Our target is a DUF6445 family protein from Xanthomonadaceae.

Here is its sequence: MQPLQSHGKFRLTLANDVGRARVHTDHSHWSGILYLSAPEHCQGGTEFFRHRRTNTDRLALNPAELAALGYADGAAMHRDIIERDSNDESAWEPTMTIPMRFNRLVLLRPWFWHTAGPAFGDCAENGRLVYLMFFEQAG

We start from this 68-residue minibinder: MKKREDLLKLINEILKELAKLQDYFKGIQEVAVLELGEDGKIRLYRFTIEGEDKDELVLTTPFDLAER

All structures and binding effects here are computed rather than measured, with a model scoring each interface.

We begin with Phe25→Leu, in the binder's first helix, and it is predicted to be deleterious. The phenylalanine rests against the target's Met1 and Leu107, whereas with leucine the binder cannot be placed reliably. Losing the ring may matter in this setting, but there are no dependable new contacts to compare. The starting sequence remains our working design.

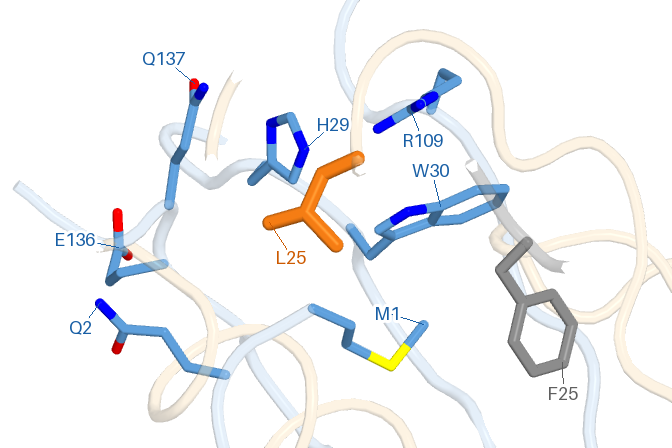
Phe25→Leu, laid onto the earlier pose, with the old side chain in gray, the new one in orange and target residues, including Met1, Trp30 and Arg109, in blue. In every panel, a dashed line is a polar contact in that particular model; the description keeps to bonds found in a majority of the models.

Ala32→Val, in the binder's first strand, is predicted to be neutral. Alanine makes a backbone hydrogen bond with the target's Leu107. Valine keeps it, adds another to Leu105 and touches Ile98 and Arg104. The binder also sits differently, so these contacts are not simple additions. We keep alanine.

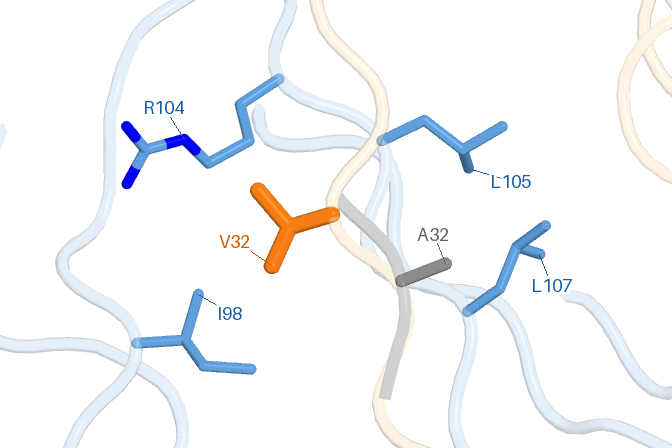
Ala32→Val beside target residues Ile98, Arg104, Leu105 and Leu107.

In the helix, Ile11→Met leaves the score about the same. The side chain trades the target's Phe10 and Tyr131 for its Leu34 and Leu105, so one set of hydrophobic contacts may simply stand in for another. Isoleucine stays.

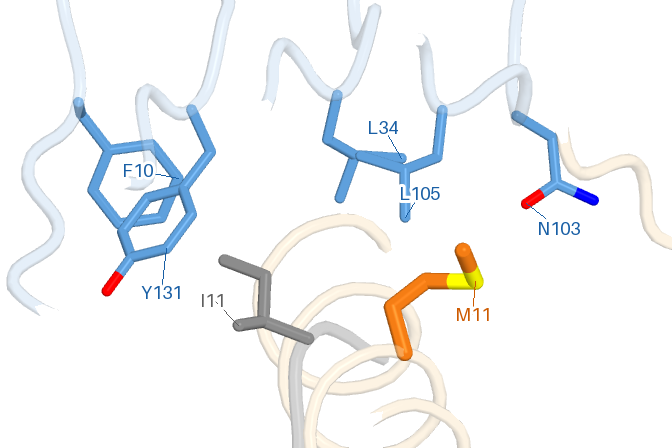
Ile11→Met with the target's Phe10, Leu34, Leu105 and Tyr131.

One turn earlier, Leu7→Val is computed to make little difference. Leucine lies against the target's Phe10, while the shorter valine, in an altered pose, finds no consistent partner. That contact appears dispensable, and the working design is unchanged.

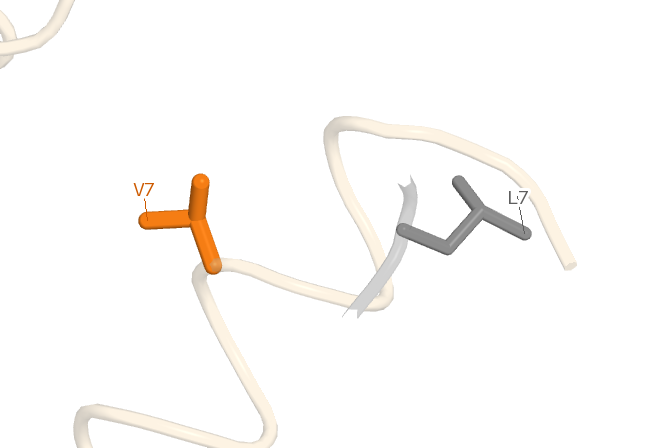
Leu7→Val, with the old binder laid onto the new pose and no target residue near enough to draw.

The next design, Glu30→Asp/Leu36→Ile/Ile49→Val, is computed to be favorable. Asp30 retains the backbone hydrogen bond with the target's Arg109 and the contact with Phe112. Val49 likewise still meets the target's Phe48, Asp57 and Phe112, and its backbone still bonds to Thr95. Where the binder's Leu36 only grazed the target's Asn103, Ile36 forms a hydrogen bond to it through the backbone. That bond may help, but we cannot credit any one mutation. All three enter the working design.

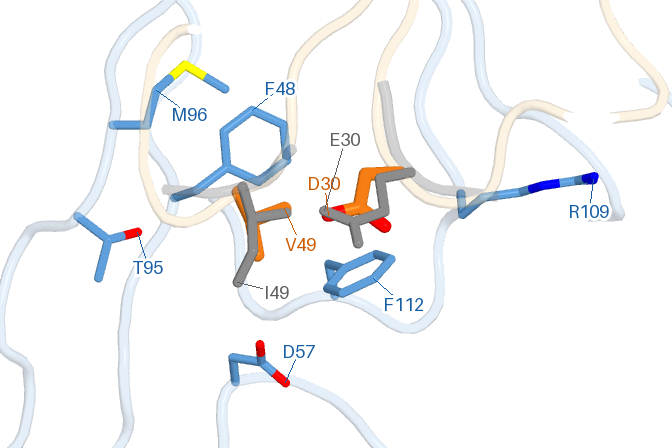
Ile49→Val and Glu30→Asp among target residues Phe48, Asp57, Thr95, Arg109 and Phe112.

With Val33→Glu, in the first strand, the binder is predicted to bind far more weakly. Valine nestles against the target's Ile98 and Arg104, and glutamate yields no reliable pose. Although a salt bridge to the arginine might seem possible, burying a charge beside Ile98 probably costs too much. We keep valine.

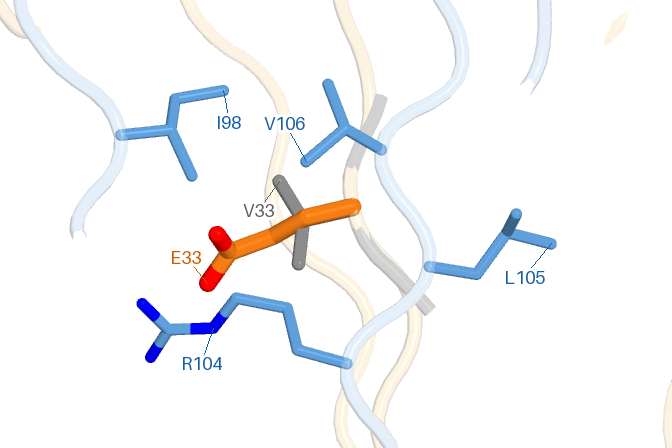
Val33→Glu near the target's Ile98, Arg104, Leu105 and Val106.

Lys2→Met, in the binder's opening loop, is neutral by the score. Both side chains lean on the target's Phe102, which suggests that this contact uses their nonpolar length and does not need the charge. Lysine stays.

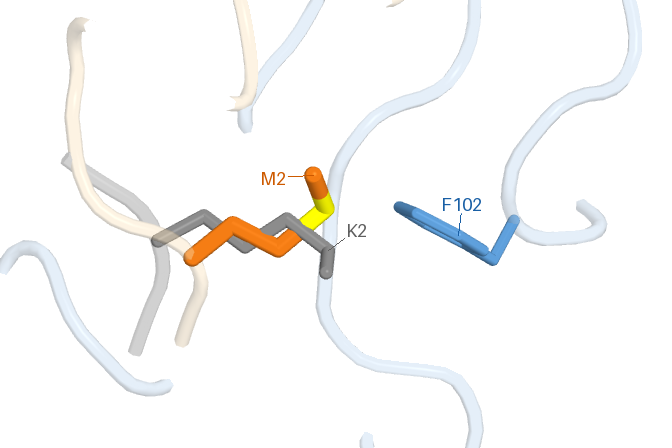
Lys2→Met next to the target's Phe102.

Back in the helix, Ile14→Tyr is predicted to bind far more tightly. Isoleucine touches only the target's Leu34. Tyrosine keeps that contact, reaches Asn103 and Leu105, and hydrogen-bonds to both the backbone and the side chain of Asn103. Nearby, the binder's Ile11 gains the target's Leu34, and its Leu15 gains Met133. The likely explanation is that the ring covers a hydrophobic patch while its hydroxyl finds a polar partner at the edge. We carry Tyr14 forward.

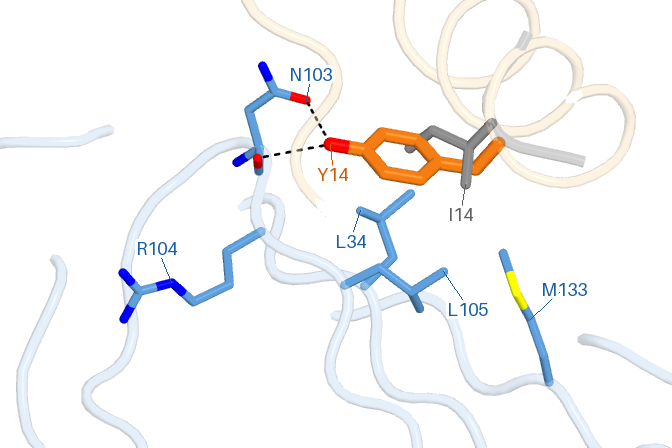
Ile14→Tyr with target residues Leu34, Asn103, Leu105 and Met133.

Now Phe25→Leu is made in this working design, and it is predicted to be beneficial. Here both side chains contact the target's Leu107. The binder's Ala32 also settles against Leu107, while its Ile11 loses the target's Leu34. The same mutation was unfavorable in the starting sequence, so its effect depends on the rest of the binder. Phenylalanine had already lost its contact with the target's Met1, perhaps leaving less reason for a large ring. Leu25 joins the working design.

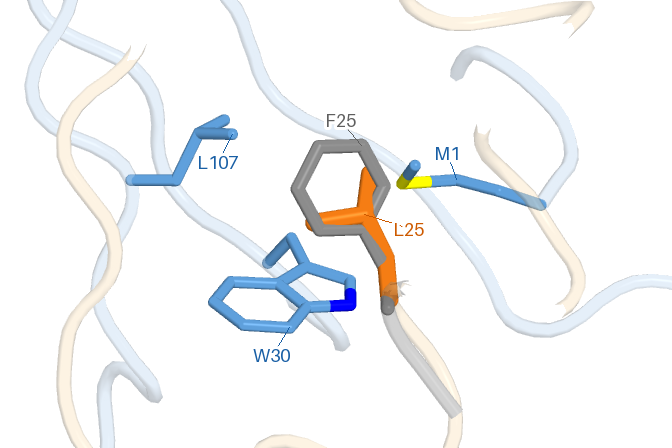
Phe25→Leu beside the target's Met1, Trp30 and Leu107.

Val33→Phe is inferior by the score. The ring keeps the target's Ile98 and Arg104 and adds Val106, but the binder's neighboring Ala32 no longer packs against Leu107. Extra bulk may disturb how the strands lie together. Taken with the glutamate result, this suggests a site suited to a small nonpolar side chain, and valine stays.

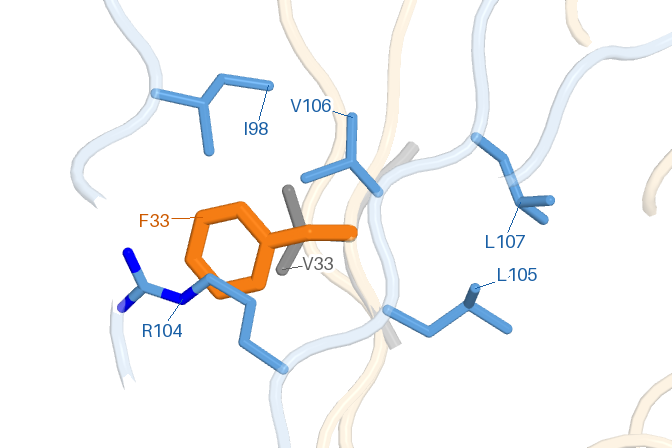
Val33→Phe with target residues Ile98, Arg104, Val106 and Leu107.

In the loop leading into that strand, Gln29→Leu has no clear predicted effect. Either side chain only brushes the target around Arg109 and Phe112, so a hydrophobic residue probably has little to bury. We keep glutamine.

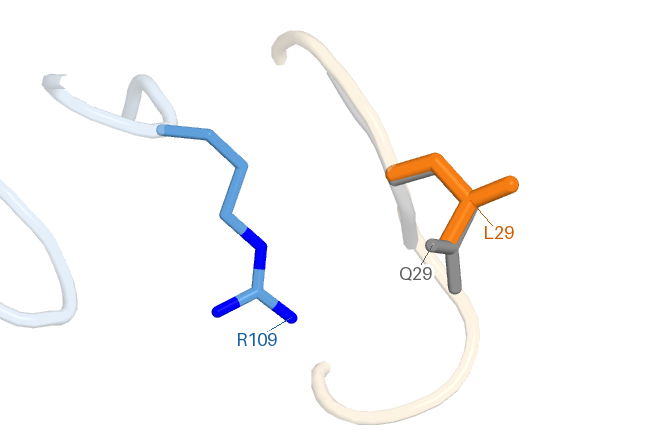
Gln29→Leu near the target's Arg109.

The helix mutation Leu18→Ile is predicted to be neutral. Both isomers contact the target's Leu105, Leu107 and Phe135. Elsewhere, the binder's Glu50 gains a salt bridge to the target's Arg50, while its Ala32 loses packing against Leu107. Leucine remains.

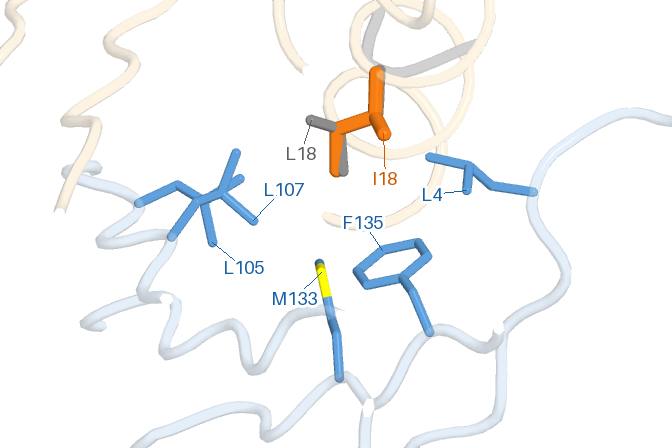
Leu18→Ile among the target's Leu105, Leu107, Met133 and Phe135.

Ile11→Val scores level with the working design. Though one carbon smaller, valine still reaches the target's Phe10 and Tyr131. The salt bridge from the binder's Glu50 appears here too, again without a net predicted benefit. We keep isoleucine.

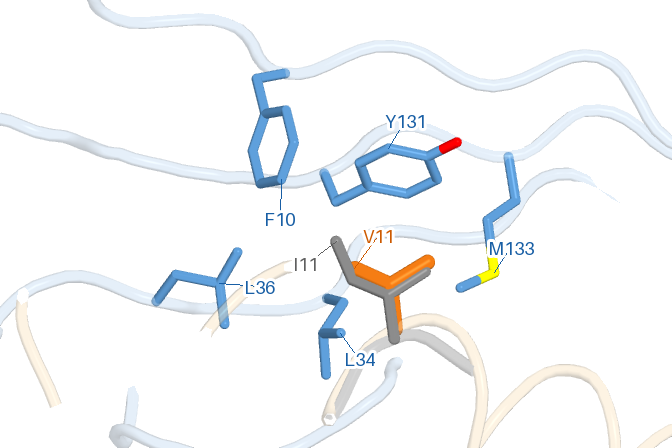
Ile11→Val with target residues Phe10, Leu34, Leu36 and Tyr131.

Together, Arg4→Leu/Ile11→Val/Leu18→Ile are computed to be neutral. The binder's Leu4 rests on the target's Phe10, which arginine hardly reached, and the other two positions keep their partners. The binder's Ala32 again loses packing against Leu107. Small effects could be canceling, and none of these mutations is retained.

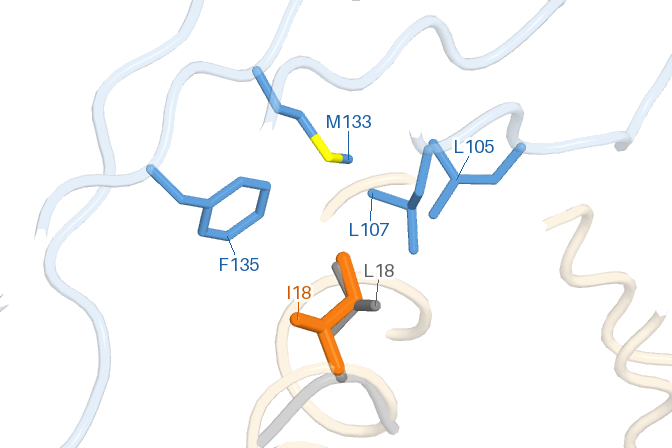
Leu18→Ile in the combined design, with the target's Leu105, Leu107, Met133 and Phe135.

With Leu10→Ile, also in the helix, predicted binding is essentially unchanged. The contact shifts from the target's Asn103 to Phe102, and the binder's Ile11 picks up the target's Leu34 and Leu36. Extra contacts evidently need not raise the score, and leucine stays.

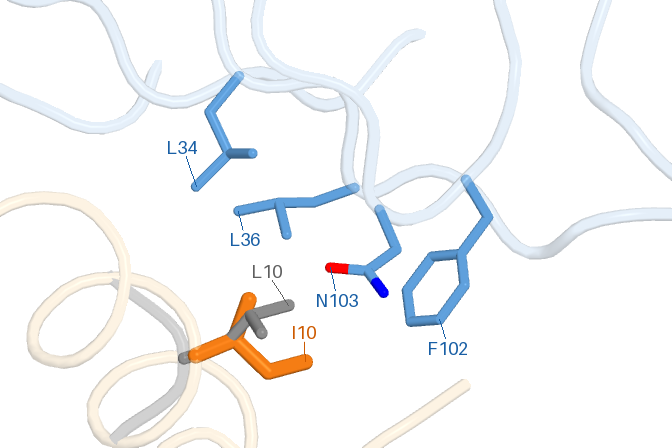
Leu10→Ile beside target residues Leu34, Leu36, Phe102 and Asn103.

Met1→Ser/Ile28→Val/Phe47→Tyr is predicted to be neutral. Serine gives up methionine's contacts with the target's Ala124 and Glu125. Val28 preserves the contact with the target's Trp30 and the backbone hydrogen bond to Arg109. In the binder's second strand, Tyr47 covers the target's Met96 and Ile98, just as phenylalanine does. We leave these mutations out.

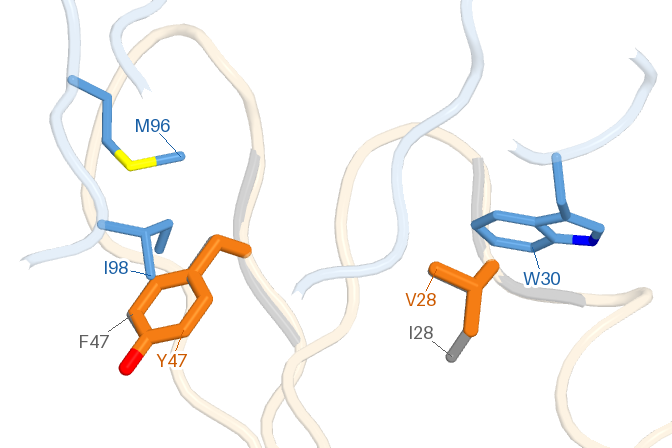
Ile28→Val and Phe47→Tyr with the target's Trp30, Met96 and Ile98.

The best design overall therefore carries Ile14→Tyr/Phe25→Leu/Glu30→Asp/Leu36→Ile/Ile49→Val, and it is predicted to bind far more tightly than the starting one, with a confidently modelled interface.

Here is its sequence: MKKREDLLKLINEYLKELAKLQDYLKGIQDVAVLEIGEDGKIRLYRFTVEGEDKDELVLTTPFDLAER

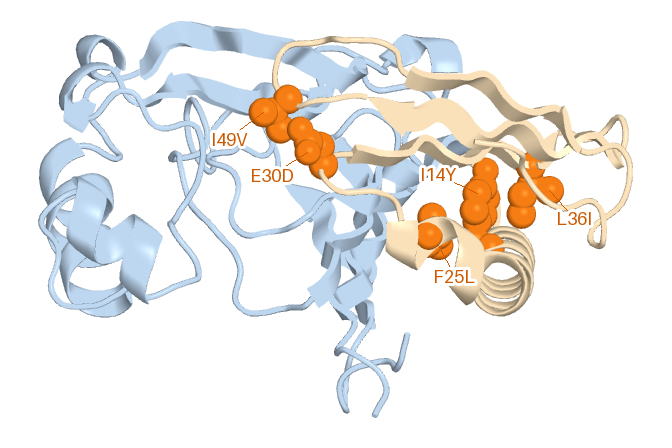
The whole final complex, with the target in pale blue, the binder in pale orange and the side chains that differ from the start as orange spheres.

So what does this target want? The predictions favor a binder strand paired with the target's own, with backbone hydrogen bonds from binder positions 30, 32, 34 and 36 to the target's Arg109, Leu107, Leu105 and Asn103. Along that strand they favor a compact, nonpolar valine at 33, while Glu35 pairs with the target's Arg101 and Arg104. The binder's Val31, Phe47 and Val49 cover the adjoining hydrophobic surface.

They also favor a helix presenting aliphatic side chains at 11, 15 and 18, with some latitude in shape at 11 and 18. The clearest single gain comes from tyrosine at 14, which combines packing with hydrogen bonds to the target's Asn103. Leucine at 25 is favored with the other retained mutations in place, but not in the starting sequence. What the predictions discourage is a negative charge or a bulky ring at position 33, and they give little reason to add hydrophobic residues at the fringe of the interface.